Side-chain replacements in a nanobody against a DUF3889 protein

The target was a DUF3889 domain-containing protein from Bacillaceae, possibly just one domain of it: MKLLRTVPFLLLIGIFYWTIGVQAQIPPYAKWGQVAMKETKERYPNADIIDYHHIGRDTGTSTSTEKFKLWLKEDTREFGLLITITFDKQTEEIIDITSGETTRQQYNRV

The starting binder was a 113-residue nanobody, numbered sequentially here: DVQLQASGGGSVQAGGSLRLSCVASQNISSFYTTGWYRQVPGSQRERVALIPRSNIKSAGSVEGRFTISRDNAKNSIYLQMNNLKPEDSAVYYCRALRFYSYWGQGTQVTVSS

The site combined a helical surface of the target, including Glu39 and Arg43, with the stretch from Glu93 to Ser99, which runs from a loop into a strand. The binder's CDR1 and CDR2 met it around Glu93 to Ile97, while CDR3 lay along the strand and reached the helix. All structures and binding effects below were computed, not measured, and may be mistaken.

In trial 1, Pro52 to Asn in CDR2 was likely detrimental to binding relative to the starting design, the current lead. The proline had rested against target Glu93, and the variant could not be placed reliably. Proline restricts the backbone, so a more flexible, polar residue may have unsettled the loop.

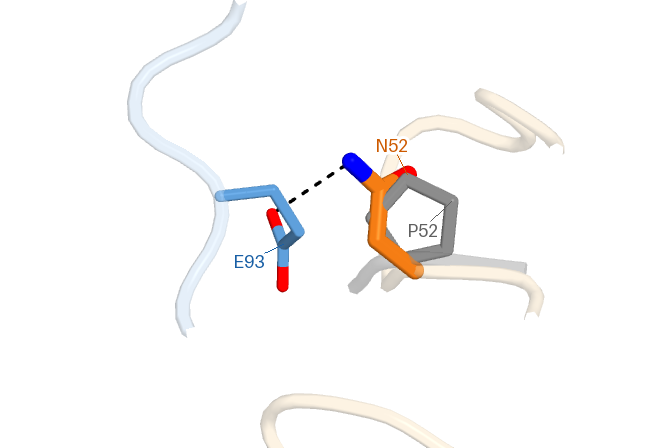
Binder Pro52 to Asn beside target Glu93, with the old side chain gray, the new one orange and target residues blue. Only one of the repeated predictions is pictured each time, with dashes for its possible hydrogen bonds; the text goes by what most predictions agree on, which may be fewer bonds.

The predicted outcome of trial 2, Leu97 to Trp in CDR3, was a loss against the current lead. The leucine had lain across target Ile95, Asp96 and Ile97. No dependable binding position emerged for the variant, perhaps because the indole was too bulky to lie against that strand.

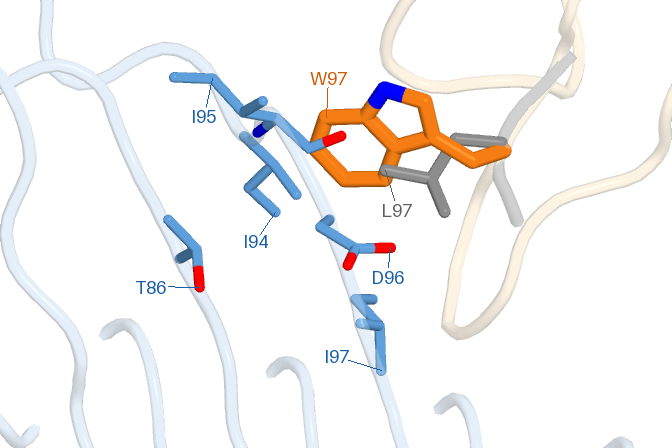
Binder Leu97 to Trp, overlaid on the earlier pose, near target Ile95, Asp96 and Ile97.

For trial 3, modeling suggested that Pro52 to Thr with Leu97 to Arg loosened binding versus the current lead. The complex was again uncertain. Losing the ring beside target Glu93 or putting a charge among the target's isoleucines could each have been responsible.

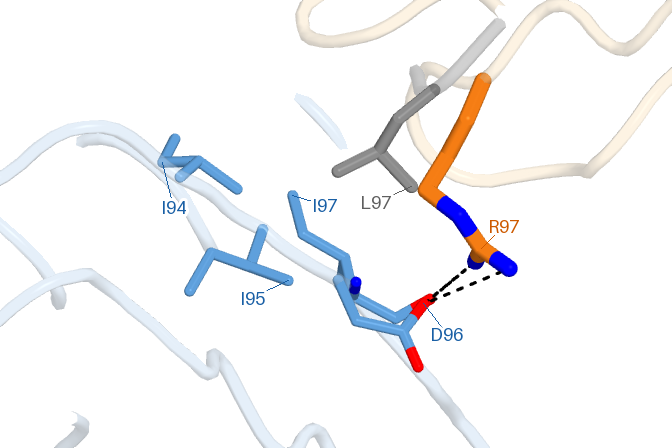
Binder Leu97 to Arg near target Ile94 through Ile97.

Trial 4, Ser54 to Ala in CDR2 with Phe99 to Leu in CDR3, was expected to strengthen the complex greatly. Position 54 only grazed target Glu93 before and after. Leu99 kept the phenylalanine's contacts with target Glu39, Arg43 and Ser99, reached Ile83, and formed a backbone hydrogen bond to Ser99. Binder Tyr100 moved its hydrogen bond from target Arg43 to Tyr44 and also met Ser99, while binder Arg95 lost its bond to the target's Ile95 backbone. The smaller leucine may have seated CDR3 better between helix and strand, though neither replacement was tested alone. Both were carried forward.

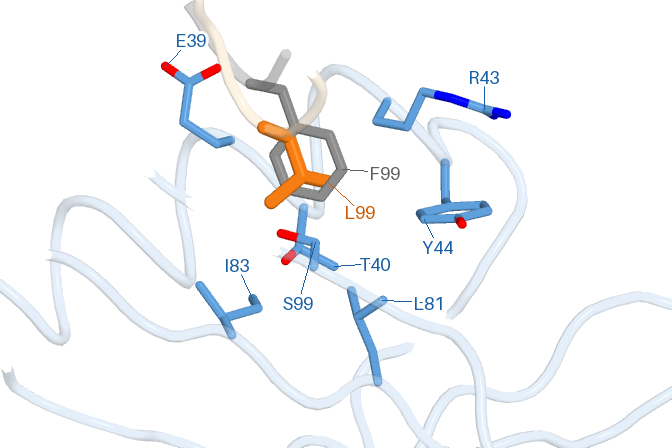
Binder Phe99 to Leu among target Glu39, Arg43, Tyr44, Ile83 and Ser99.

In trial 5, Pro52 to His was likely very detrimental relative to the current lead. No trustworthy arrangement replaced the one with proline against target Glu93. As with asparagine, the loop may have missed proline's compact, rigid shape.

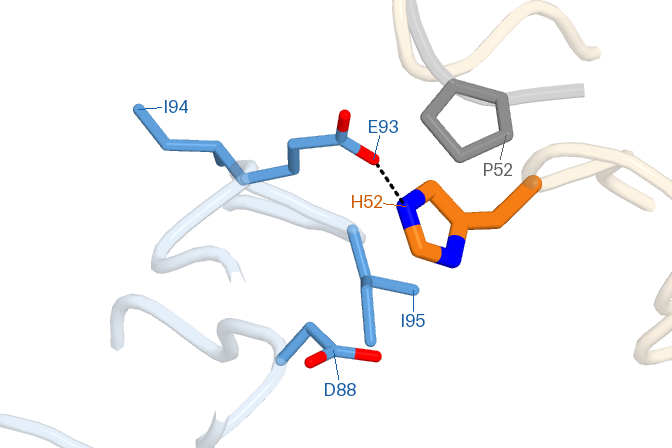
Binder Pro52 to His near target Glu93, Ile94 and Ile95.

For trial 6, Leu99 to Phe with Tyr100 to Phe, the computed outcome was a large loss against the current lead. Phe99 touched the same target residues as leucine but lacked the backbone hydrogen bond to Ser99. Phe100, having no hydroxyl, lost the bond to target Tyr44 and touched only Arg43. Binder Arg95 regained its bond to the target's Ile95 backbone, which apparently could not make up for the changes at the CDR3 tip.

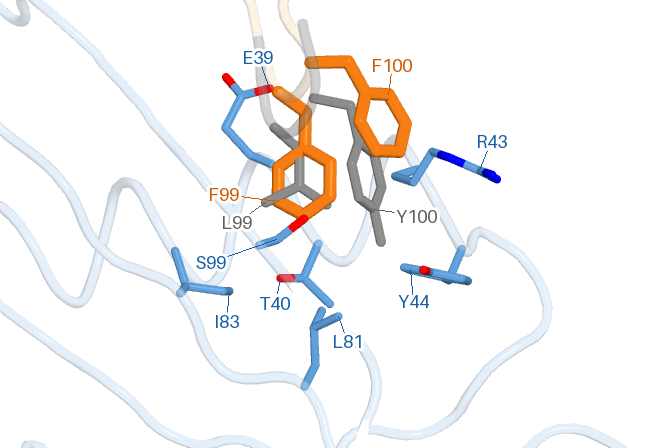
Binder Leu99 to Phe and Tyr100 to Phe near target Arg43, Tyr44, Ile83 and Ser99.

The modeled complex in trial 7 suggested that Leu99 to Pro loosened binding sharply. The nanobody shifted, leaving Pro99 against target Lys38 and Glu39, away from Arg43, Ile83 and Ser99. Binder Tyr32 lost its hold on target Val35 and Glu39, although binder Thr33, Arg53 and Arg95 found new hydrogen bonds. Proline has neither leucine's reach nor a backbone NH, and either lack could have dislodged the loop.

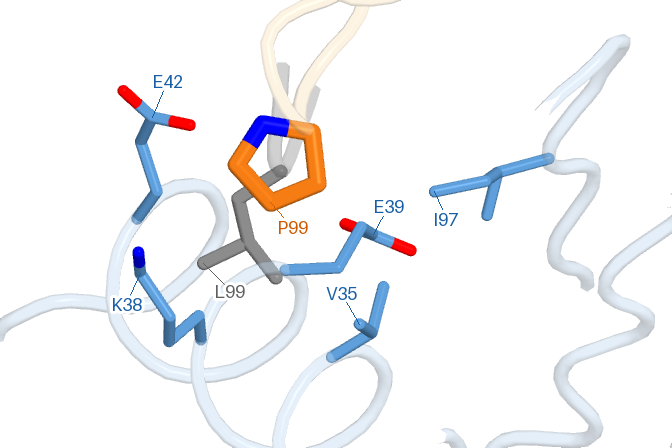
Binder Leu99 to Pro, with the old binder overlaid on the new pose, near target Lys38 and Glu39.

Trial 8, Tyr32 to Trp in CDR1, was expected to strengthen the complex. Like tyrosine, tryptophan touched target Val35, Glu39, Ile94 and Ile97 and hydrogen-bonded to Glu39. Binder Leu99 also gained a backbone bond to Glu39. The broader ring plausibly covered this nonpolar patch better while still offering the glutamate a donor. Trp32 joined the current lead.

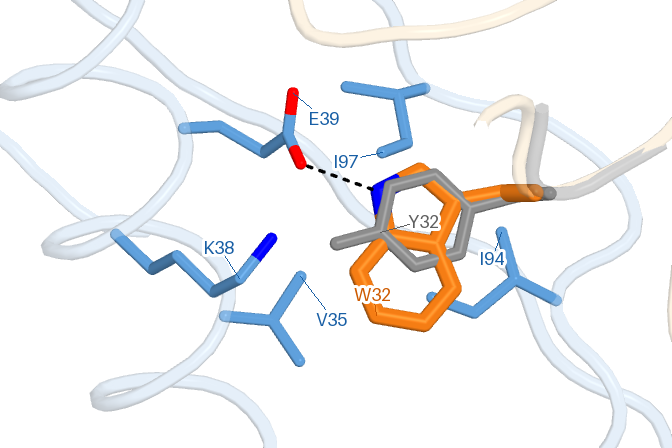
Binder Tyr32 to Trp among target Val35, Glu39, Ile94 and Ile97.

In trial 9, Leu97 to Lys with Arg98 to Gly was likely highly detrimental relative to the current lead. Leu97 had touched target Asp96 and Ile97, and Arg98 in CDR3 had formed salt bridges with target Glu39 and Glu42, despite lying near the positive Lys38. The variant's placement was unresolved, possibly because it gave up both a nonpolar contact and those charge pairs.

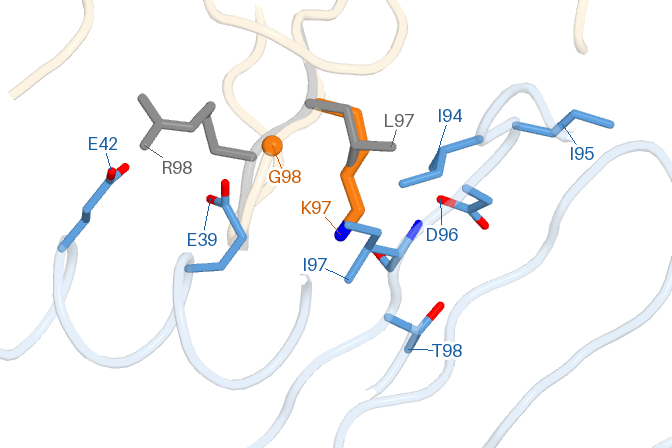
Binder Leu97 to Lys and Arg98 to Gly, overlaid on the earlier pose, near target Glu39, Glu42, Asp96 and Ile97.

The predicted result of trial 10, Arg98 to Ile with Leu99 to Phe, was a heavy loss. No credible complex was obtained. Isoleucine could not pair with the target's glutamates, and phenylalanine may have disturbed leucine's backbone bonds to target Glu39 and Ser99, but their effects could not be separated.

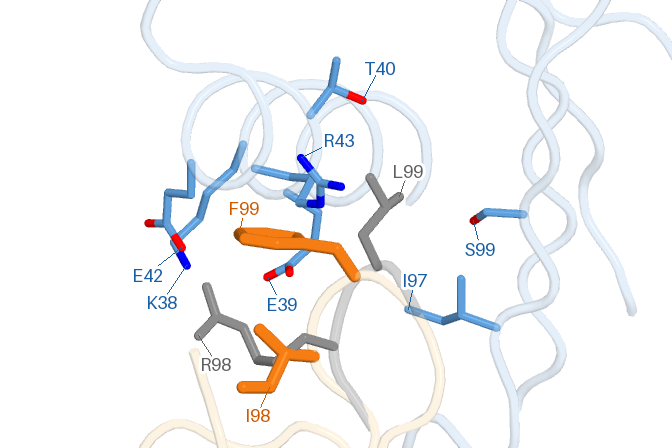
Binder Arg98 to Ile and Leu99 to Phe, overlaid on the earlier pose, near target Glu39, Glu42, Arg43 and Ser99.

For trial 11, modeling suggested that Arg95 to Lys with Arg98 to Ile loosened binding greatly versus the current lead. Arg95, in CDR3, had formed a salt bridge with target Asp96. Lysine kept the charge, though with shorter reach, while isoleucine removed the charge facing the helix. With the binding position uncertain, the lysine's own effect remained unknown.

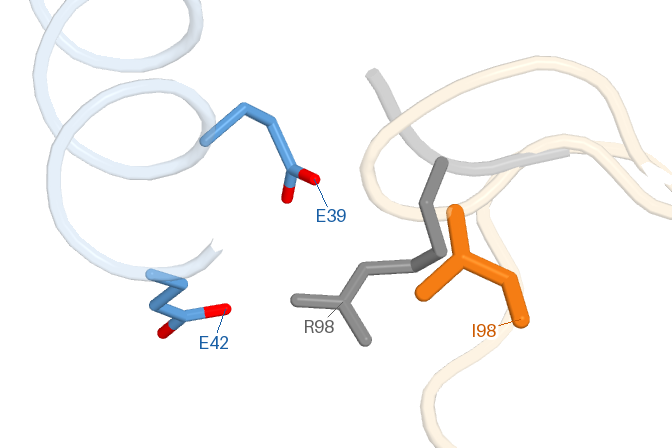
Binder Arg98 to Ile, overlaid on the earlier pose, near target Glu39 and Glu42.

Trial 12, Arg98 to Pro with Leu99 to Phe, was expected to weaken the complex severely. It too could not be placed reliably. The pair removed the arginine's salt bridges and may have distorted the backbone where Leu99 had bonded to the target.

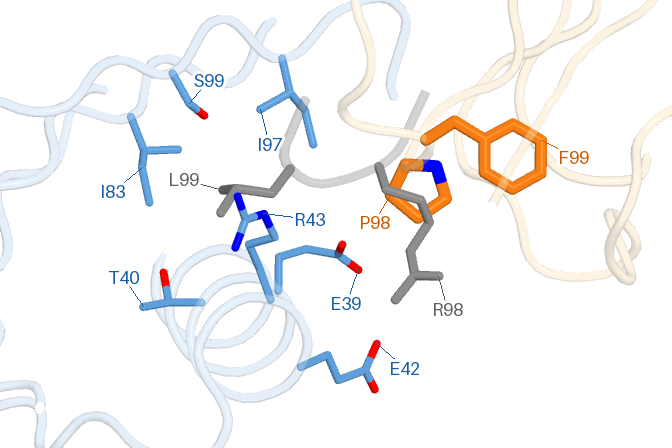
Binder Arg98 to Pro and Leu99 to Phe, overlaid on the earlier pose, near target Glu39, Glu42, Ile83 and Ser99.

In trial 13, Pro52 to His with Arg53 to Lys was likely very detrimental relative to the current lead. Arg53 had only brushed target Glu93, and the variant had no well-defined placement. Histidine alone had already fared badly, so it may have been enough to explain the result.

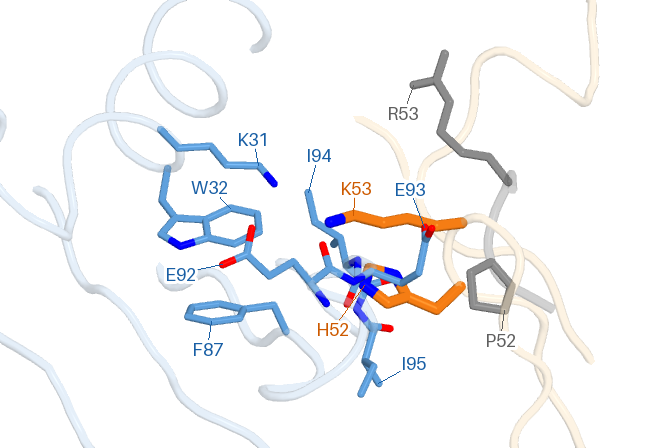
Binder Pro52 to His and Arg53 to Lys, overlaid on the earlier pose, near target Glu92, Glu93 and Ile94.

The computed outcome of trial 14, Arg98 to Pro alone, was a large loss against the current lead, again without a reliable complex. Proline might have bent the loop, but glycine and isoleucine had also appeared only in losing variants. All lacked the charge that paired with target Glu39 and Glu42, which suggested a shared cause.

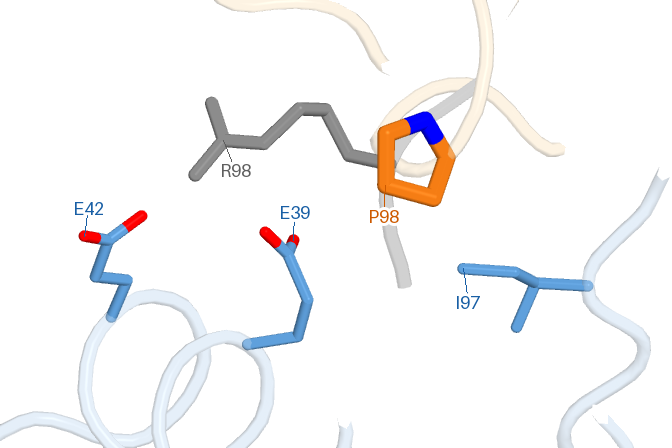
Binder Arg98 to Pro, overlaid on the earlier pose, near target Glu39, Glu42 and Ile97.

The modeled complex in trial 15 suggested that Leu50 to Val in CDR2 with Leu97 to Ile tightened binding. Leu50 had by then only skimmed target Ile95, whereas valine sat against it. The binder's new Ile97 kept contact with target Ile97 but no longer touched Asp96. Compact, beta-branched side chains may have fitted the strand better, though the credit could not be divided. Both were carried forward.

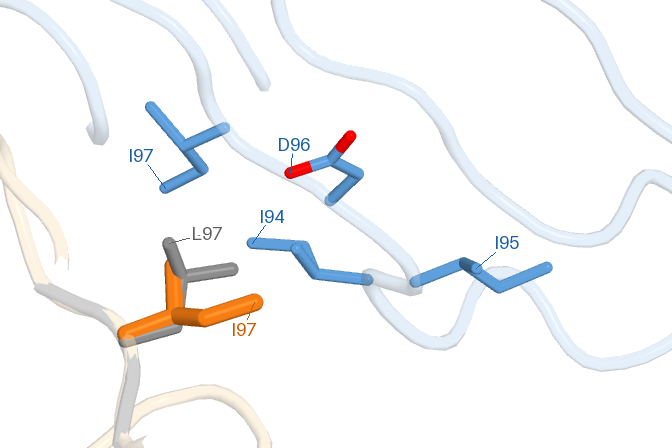
Binder Leu97 to Ile near target Ile94 through Ile97.

Trial 16, Trp32 to Tyr, was expected to weaken the complex relative to the current lead. Tyrosine kept the same target partners and the hydrogen bond to Glu39, but binder Leu99 lost its backbone bond to Glu39 and its contact with target Tyr44. This mirrored trial 8 and suggested that tryptophan also helped position CDR3, so Trp32 stayed.

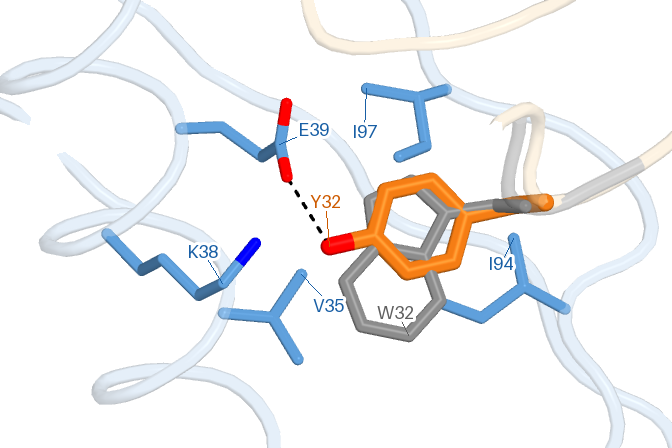
Binder Trp32 to Tyr among target Val35, Glu39, Ile94 and Ile97.

The best design came from trial 15 and carried Tyr32 to Trp, Leu50 to Val, Ser54 to Ala, Leu97 to Ile and Phe99 to Leu. It had a confidently modeled interface and was predicted to bind far better than the start: DVQLQASGGGSVQAGGSLRLSCVASQNISSFWTTGWYRQVPGSQRERVAVIPRANIKSAGSVEGRFTISRDNAKNSIYLQMNNLKPEDSAVYYCRAIRLYSYWGQGTQVTVSS

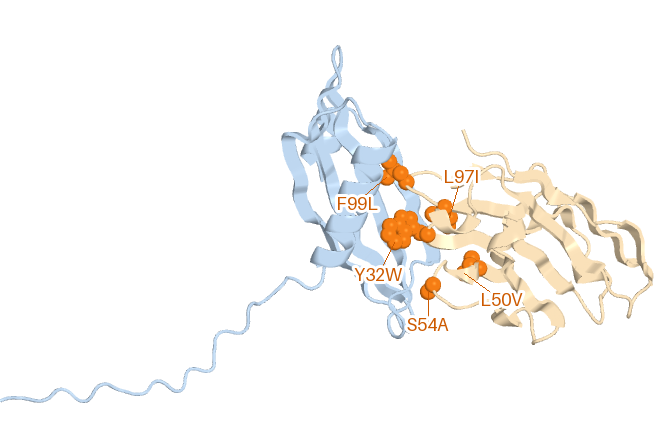
The whole final complex, with the target pale blue, the binder pale orange and the changed side chains as orange spheres.

Overall, the predictions favored nonpolar cover for the target's isoleucines, with polar partners for its acidic residues. On the binder, that meant tryptophan at 32 over target Val35, Ile94 and Ile97, bonded to Glu39. Compact aliphatic residues suited 50 and 97, facing target Ile95 and Ile97, with binder Thr33 bonded to the target's Ile94 backbone. Leucine at 99 bridged helix and strand, and tyrosine at 100 offered a hydroxyl to target Tyr44. The leading designs all kept binder Pro52 against target Glu93, Arg95 opposite Asp96, and Arg98, which faced Glu39 and Glu42.

The predictions disfavored replacing Pro52, tryptophan at 97, and proline at 98 or 99. Charged residues at 97, other uncharged residues at 98, and phenylalanine at 99 or 100 also looked unfavorable, though those were tested only in combination.